Mutating a helical minibinder against a Tex-like protein

The surface that this binder covers is a short stretch of helix and loop, with an exposed aspartate toward one end and aromatic rings and arginines toward the other. It belongs to a Tex-like protein N-terminal domain-containing protein from the Terrabacteria group.

Target sequence: MEDKIAQAIAAETGINLKQIINTISLLDADNTIPFIARYRKEVTGGLDEVQIRQIQELLTTYRNLEKRKEDVIRIIEEQGKLTPELKEQILSAATITKVEDLYLPYRPKRKTRASVAREKGLEPLAEFIHQGVGDLESELEKYLNEHVPSAKEALQGALDILA

Starting binder, 83 residues: SPEESAEIDRIFEEDIAAITAKLALRIRQLAENIRRLARLIRHGGPQAFIDETADRIAQLIRMIGGFIGNIAEVIENYKRLKQ

Computed backbone of the complex, before any changes:
């Protein structure tokens, strides 16, 4: 992966691949750009501050892009929705914007009160209430558990579903 | 010339200030990670976190050594230019 980043920087800048790799190593050691330009000319093959800054900016951009691709692929895979075609689209994306566009349908939805109530098993209670037949007080007791600790909460959850 | 000498002084001060700021930061991070490692070992923390913290400590030690070497190099260059 890092080899591909260095190759992309070389292609975009026209700077020799070895010079890129050596410069990245110096940047990763947290050396400042002026220091590299003044004290590491032999290592970089004579790059100036402008070239070193260009490498740094592209390195940051490409690393951020690859990290985001990795994260997005992992999240979609955890949902069980990652296809070989989608994975290839994400991996071949050239910009963070494209990655976010591909990810948009798979972003975790904000939970609604209705969806929370459905997770707690309150849909049948909502149906009971909607039909309007029977003893509601008795029916509410059937849905109590550690996640729905009172009749008030069962009722509220069922009403959230009906809203 | 006086102008060249002043420029040499300015560059020296800028280089030293930048490196020493980074050095100070990494020393603080080293101390924090050593304390974190001690807590993890004392309290039986997950082995993966122990290993990760030890790796980070080793990395910080290498970076600190590099900054010390860079300072020495900047000082030697300054001495050479002022002779």
């Amino acid at each position: 992966m890092e080899d591909k980043i260095a190759q992309a920087i070389a292609a975009e800048t026209g700077i020799n691949l070895k010079q890129i790799i050596n410069t990245i190593s110096l940047l990763d050691a947290d050396n400042t750009i002026p220091f590299i330009a003044r004290y590491r000319k032999e290592v970089t093959g004579g790059l100036d501050e402008v070239q070193i800054r260009q490498i740094q900016e592209l390195l940051t951009t490409y690393r951020n892009l690859e990290k985001r691709k990795e994260d997005v692929i992992r999240i979609i895979e955890e949902q069980g929705k990652l296809t070989p075609e989608l994975k290839e689209q994400i991996l071949s994306a050239a910009t963070i914007t494209k990655v976010e566009d591909l990810y948009l349908p798979y972003r975790p939805k904000r939970k609604t009160r209705a969806s929370v109530a459905r997770e707690k098993g309150l849909e049948p209670l909502a149906e009971f209430i909607h039909q309007g037949v029977g003893d509601l007080e008795s029916e509410l007791e059937k849905y109590l558990n550690e996640h729905v600790p009172s009749a008030k909460e069962a009722l509220q959850g069922a009403l959230d579903i009906l809203a | 010339s006086p102008e060249e000498s002043a420029e040499i002084d300015r560059i020296f001060e800028e280089d030293i200030a930048a490196i020493t700021a980074k050095l100070a930061l990494r020393i603080r991070q080293l101390a924090e990670n050593i304390r974190r490692l001690a807590r993890l070992i004392r309290h039986g923390g997950p082995q993966a976190f122990i290993d990760e913290t030890a790796d980070r400590i080793a990395q910080l030690i290498r970076m600190i050594g590099g900054f010390i070497g860079n300072i020495a190099e900047v000082i030697e260059n300054y001495k050479r230019l002022k002779q």

All structures and binding effects here are predictions, not experimental findings.

Binder helix 1 initially forms salt bridges from Asp15 to target Arg38 and from Lys22 and Arg26 to target Asp30. Helix 2 lies across target Asp30, Phe35 and Tyr39, with polar links to target Asn31, Tyr39 and Arg40. Below, residues are the binder's unless marked as the target's.

In our computational screen, leucine in place of Ala18 with valine in place of Ile57 is predicted to leave binding about unchanged. Alanine only grazes target Thr32, whereas leucine rests against target Thr32 and Pro34, and position 57 makes no lasting contact. The added packing brings no evident gain, and neither mutation is kept.

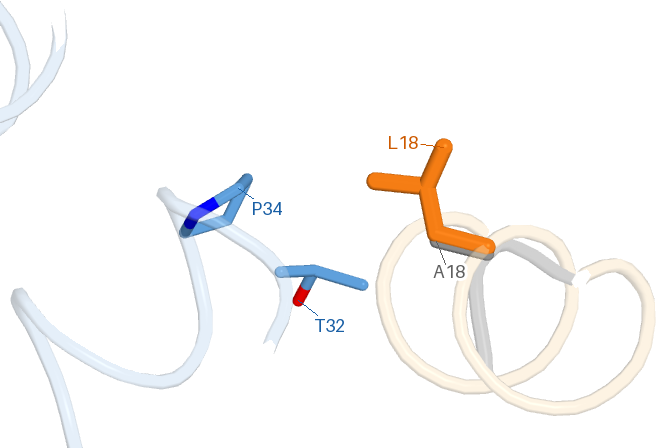
Leucine (orange, new) in place of Ala18 (gray, old), with target Thr32 and Pro34 (blue). Throughout, dashed lines are the polar contacts of just the one model drawn; only those that persist from model to model count as bonds in the text.

Glutamate in place of Asp15 and tyrosine in place of Arg26, when put into the running best, shift predicted binding unfavorably. Both original residues form salt bridges, and the mutant cannot be placed reliably on the target. Lengthening one charged side chain and neutralizing the other may disturb both pairings.

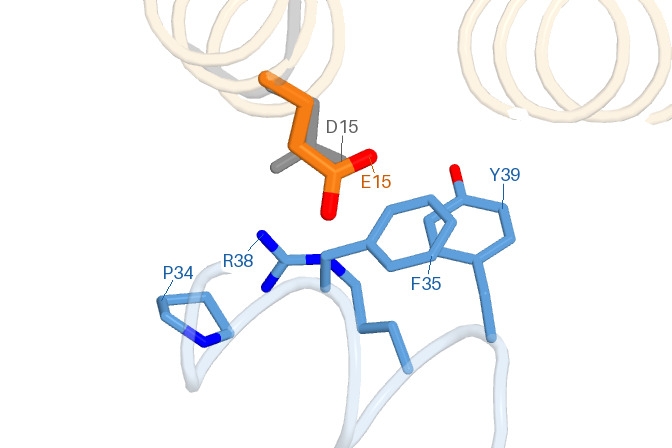
Glutamate in place of Asp15, with target Pro34, Phe35, Arg38 and Tyr39.

The mutant with isoleucine in place of Arg26, tyrosine in place of Phe67, leucine in place of Asn70 and aspartate in place of Glu73 is expected to bind far less avidly than the running best. Its pose is uncertain. Leucine cannot reproduce Asn70's hydrogen bonds to target Asn31 and Arg40, and aspartate may fall short of that arginine.

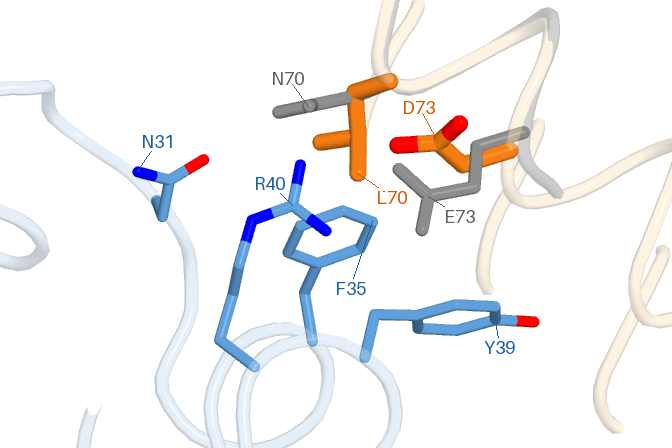
Leucine in place of Asn70 and aspartate in place of Glu73, with target Asn31 and Arg40.

The binder bearing leucine in place of Ala18, serine in place of Ala24, alanine in place of Arg26 and leucine in place of Met63 is predicted to outperform the running best, and replaces it. Leu18 covers target Thr32 and Pro34, position 63 moves from target Asp30 to Ala29, and Ser24 stays off the interface. Better nonpolar packing may outweigh losing the Arg26 salt bridge and Asn70's hydrogen bond to target Arg40, but no single mutation can be credited.

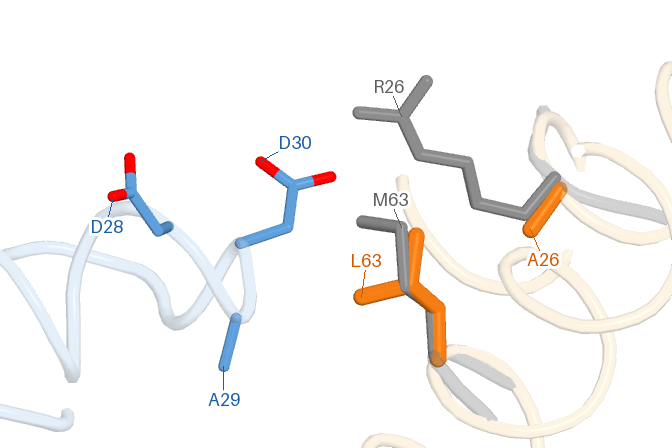
Leucine in place of Met63 and alanine in place of Arg26, with target Ala29 and Asp30.

Carrying valine in place of Ile11 and leucine in place of Phe67, the binder is improved in predicted binding and becomes the running best. Position 11 still leans on target Arg38, and position 67 on target Asp30. Smaller side chains may fit more comfortably, though the unchanged partners do not explain the gain.

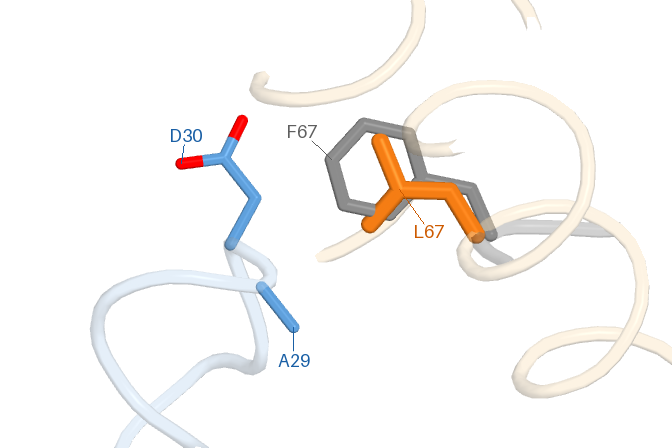
Leucine in place of Phe67, with target Ala29 and Asp30.

Tyrosine in place of Ile19 with methionine in place of Leu63 is predicted to weaken binding greatly, leaving no dependable pose. Ile19 only brushes target Thr32 and Phe35, while Leu63 meets target Ala29. Since the starting binder accommodates methionine, crowding by tyrosine is the likelier cause.

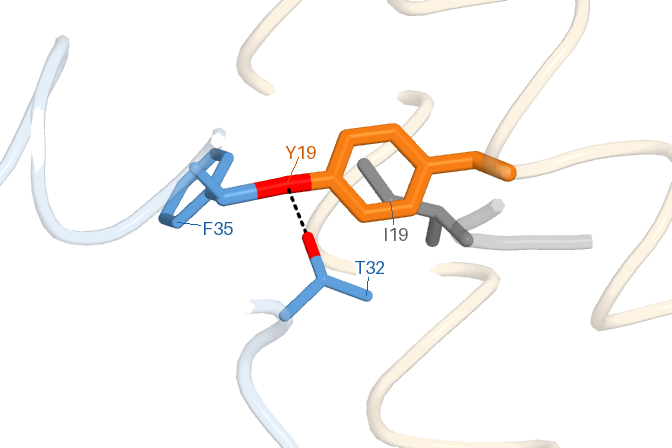
Tyrosine in place of Ile19, with target Thr32 and Phe35.

Alanine in place of Val11, phenylalanine in place of Leu18, tyrosine in place of Lys22 and glutamine in place of Asn70 together shift modelled binding very unfavorably. The new contacts are unclear. Tyrosine lacks the charge that pairs with target Asp30, and the longer glutamine may misalign the hydrogen bond to target Asn31.

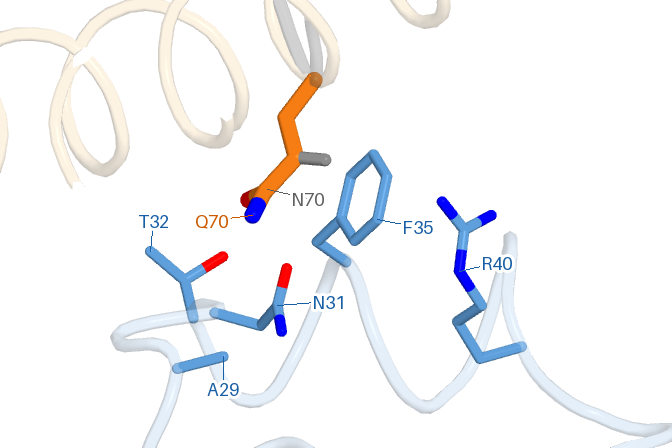
Glutamine in place of Asn70, with target Asn31, Phe35 and Arg40.

The mutant with leucine in place of Asn70 and arginine in place of Glu73 is expected to bind much less avidly than the running best. No clear pose emerges. Leucine's side chain cannot hydrogen-bond to target Asn31, and arginine probably repels target Arg40, which glutamate attracts.

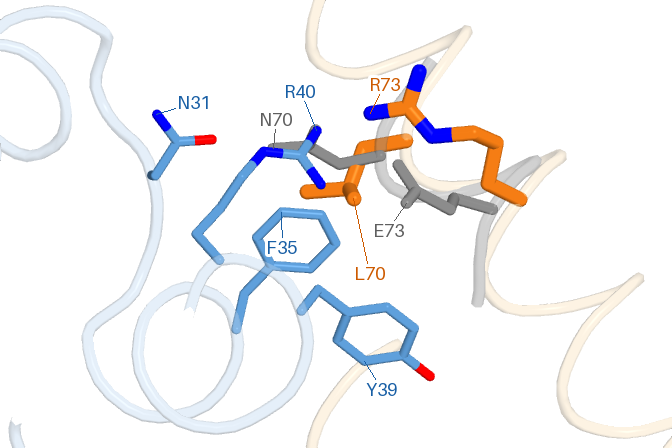
Arginine in place of Glu73 and leucine in place of Asn70, with target Asn31 and Arg40.

The binder bearing glutamate in place of Lys22, lysine in place of Leu63, glycine in place of Asn70 and lysine in place of Glu73 is predicted to underperform the running best badly. Its placement is unresolved, plausibly because like charges would now face both target Asp30 and target Arg40. Glycine may also loosen helix 2.

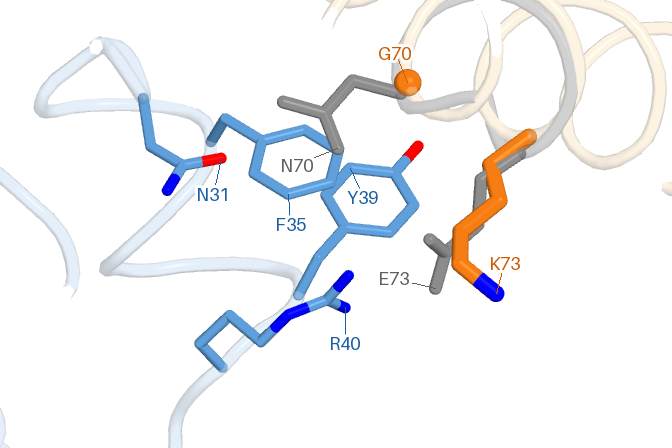
Lysine in place of Glu73 and glycine in place of Asn70, with target Asn31 and Arg40.

Carrying leucine in place of Ile19 and valine in place of Leu63, the binder is greatly impaired in computed binding. Position 19 still skims target Thr32 and Phe35, while position 63 trades target Ala29 for Asp30. Valine is shorter and less suited to helices, but these modest contact changes hardly explain so large a loss.

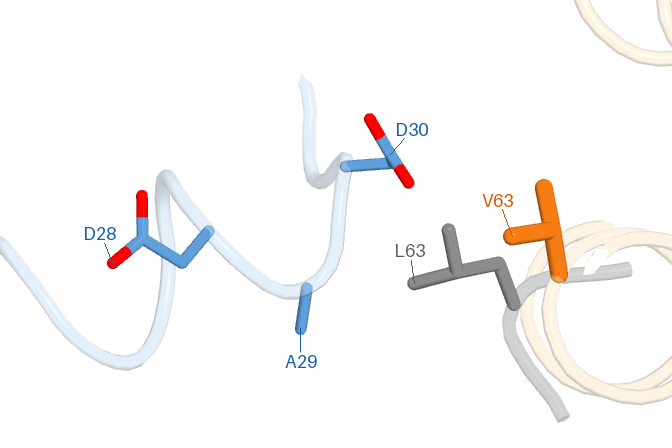
Valine in place of Leu63, with target Asp28, Ala29 and Asp30.

In our screen, phenylalanine in place of Asp15 with arginine in place of Lys22 is predicted to weaken binding sharply. The bound arrangement is doubtful. Arginine preserves the positive charge facing target Asp30, so losing the salt bridge to target Arg38 seems the likelier cost.

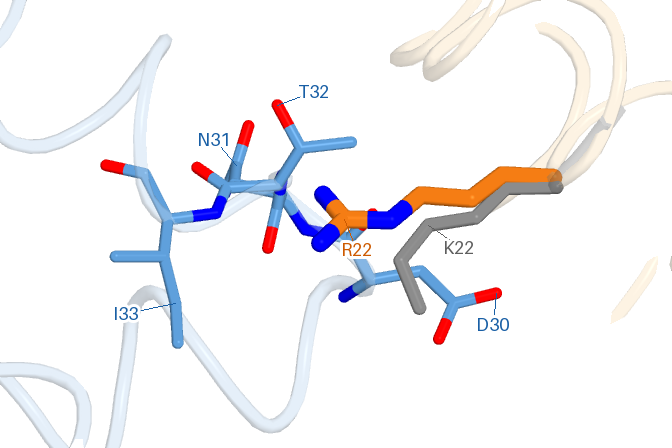
Arginine in place of Lys22, with target Asp30 and Thr32.

Glutamine in place of Ala58 and valine in place of Asn77, when put into the running best, shift predicted binding very unfavorably. Position 58 has no steady target partner before or after. Valine still touches target Tyr39 but loses asparagine's hydrogen bond, suggesting that packing alone is insufficient here.

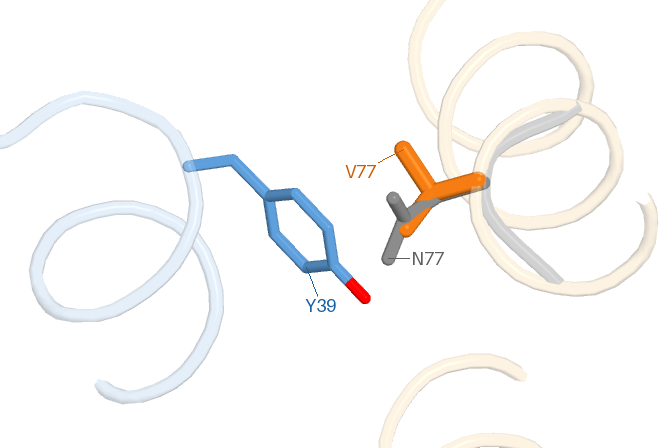
Valine in place of Asn77, with target Tyr39.

The mutant with alanine in place of Asp15 and phenylalanine in place of Leu63 is expected to bind far less avidly than the running best. It has no trustworthy pose. Alanine cannot pair with target Arg38, and an aromatic ring may be too bulky beside target Ala29.

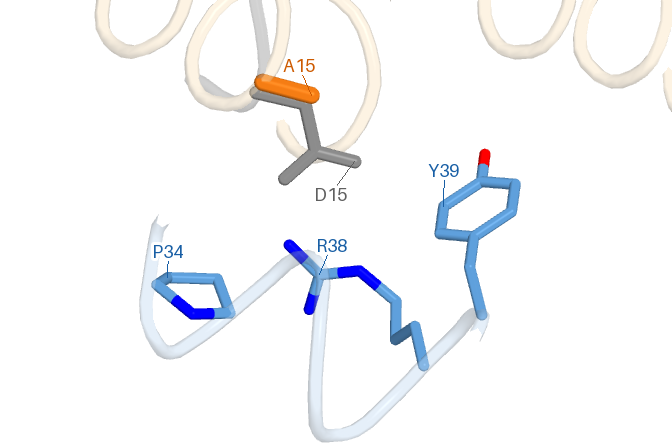
Alanine in place of Asp15, with target Pro34, Arg38 and Tyr39.

The binder bearing leucine in place of Lys22 and phenylalanine in place of Leu67 is predicted to underperform the running best by a wide margin, and its contacts cannot be assigned. Both replaced residues touch target Asp30. Phe67 is tolerated in earlier designs, which points toward the lost lysine salt bridge.

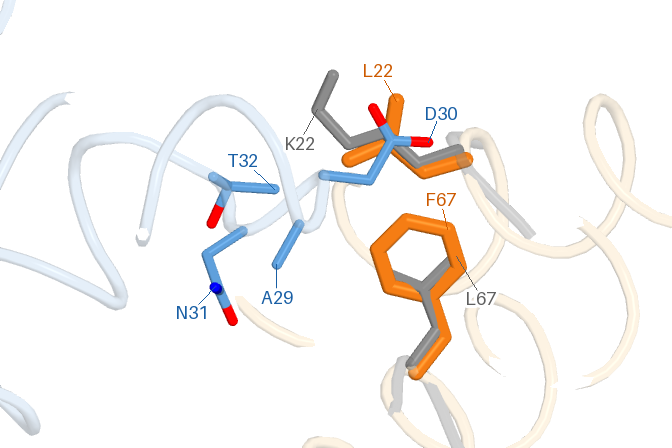
Leucine in place of Lys22 and phenylalanine in place of Leu67, with target Asp30 and Thr32.

Carrying phenylalanine in place of Leu63 and tyrosine in place of Glu73, the binder is severely impaired in modelled binding. Its position on the target is uncertain. Tyrosine gives up the salt bridge to target Arg40, and phenylalanine may again crowd target Ala29.

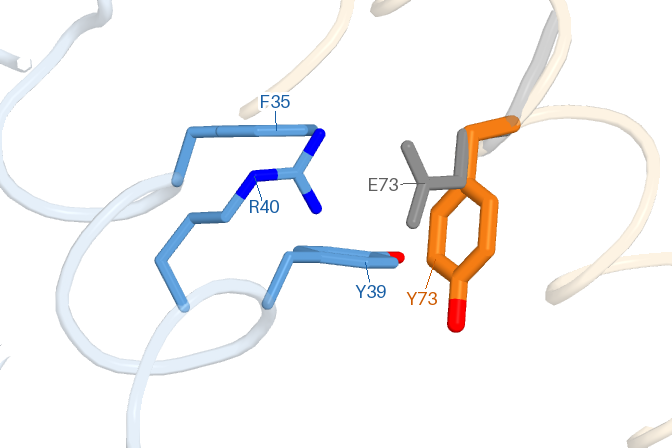
Tyrosine in place of Glu73, with target Phe35, Tyr39 and Arg40.

Alanine in place of Val11, tyrosine in place of Leu18, phenylalanine in place of Leu63 and glutamate in place of Val74 are together predicted to weaken binding greatly. Without a reliable pose, the cause stays open. Glutamate would put a charge where valine meets target Phe35 and Tyr39, while the other mutations resize side chains that already pack against the target.

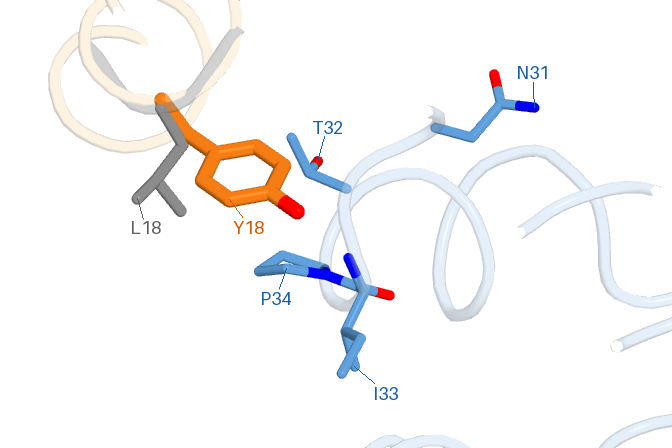
Tyrosine in place of Leu18, with target Thr32 and Pro34.

Arginine in place of Ala26 and valine in place of Ile57, when put into the running best, shift predicted binding favorably, and both are kept. Arg26 regains its salt bridge to target Asp30, which Leu63 now also touches. Val57 remains off the interface, so arginine is the more plausible contributor, although it is not tested alone.

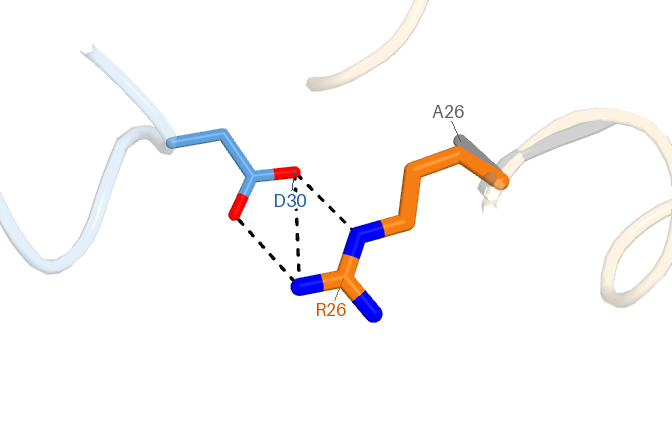
Arginine in place of Ala26, with target Asp30.

This mutant is the overall best, with a confidently modelled interface and far better predicted binding than the start. It carries Val11, Leu18, Ser24, Val57, Leu63 and Leu67, with the original Arg26 restored.

Final binder: SPEESAEIDRVFEEDIALITAKLSLRIRQLAENIRRLARLIRHGGPQAFIDETADRVAQLIRLIGGLIGNIAEVIENYKRLKQ

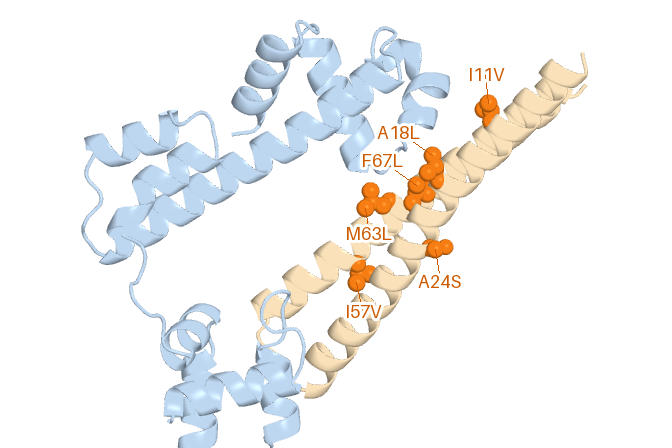
The final complex, with the target pale blue, the binder pale orange and side chains differing from the start as orange spheres.

The predictions favor a binder that complements this target's charges: Asp15 opposite target Arg38, Glu73 opposite target Arg40, and Lys22 and Arg26 beside target Asp30. In the final model Arg26 supplies that salt bridge, while Lys22 lies against target Asp30 and Thr32. Short amides suit positions 70 and 77, where they hydrogen-bond to target Asn31 and Tyr39, respectively.

Around these polar anchors, the predictions favor moderately sized aliphatic side chains: Val11 on target Arg38, Leu18 on target Thr32 and Pro34, Leu63 and Leu67 around target Ala29 and Asp30, and Val74 on target Phe35 and Tyr39. They disfavor removing or reversing the charges at 15, 22 and 73, replacing the two asparagines, placing aromatic rings at 18, 19 or 63, and putting a charge at 74. Because every mutant combines mutations, these preferences for individual positions remain inferences.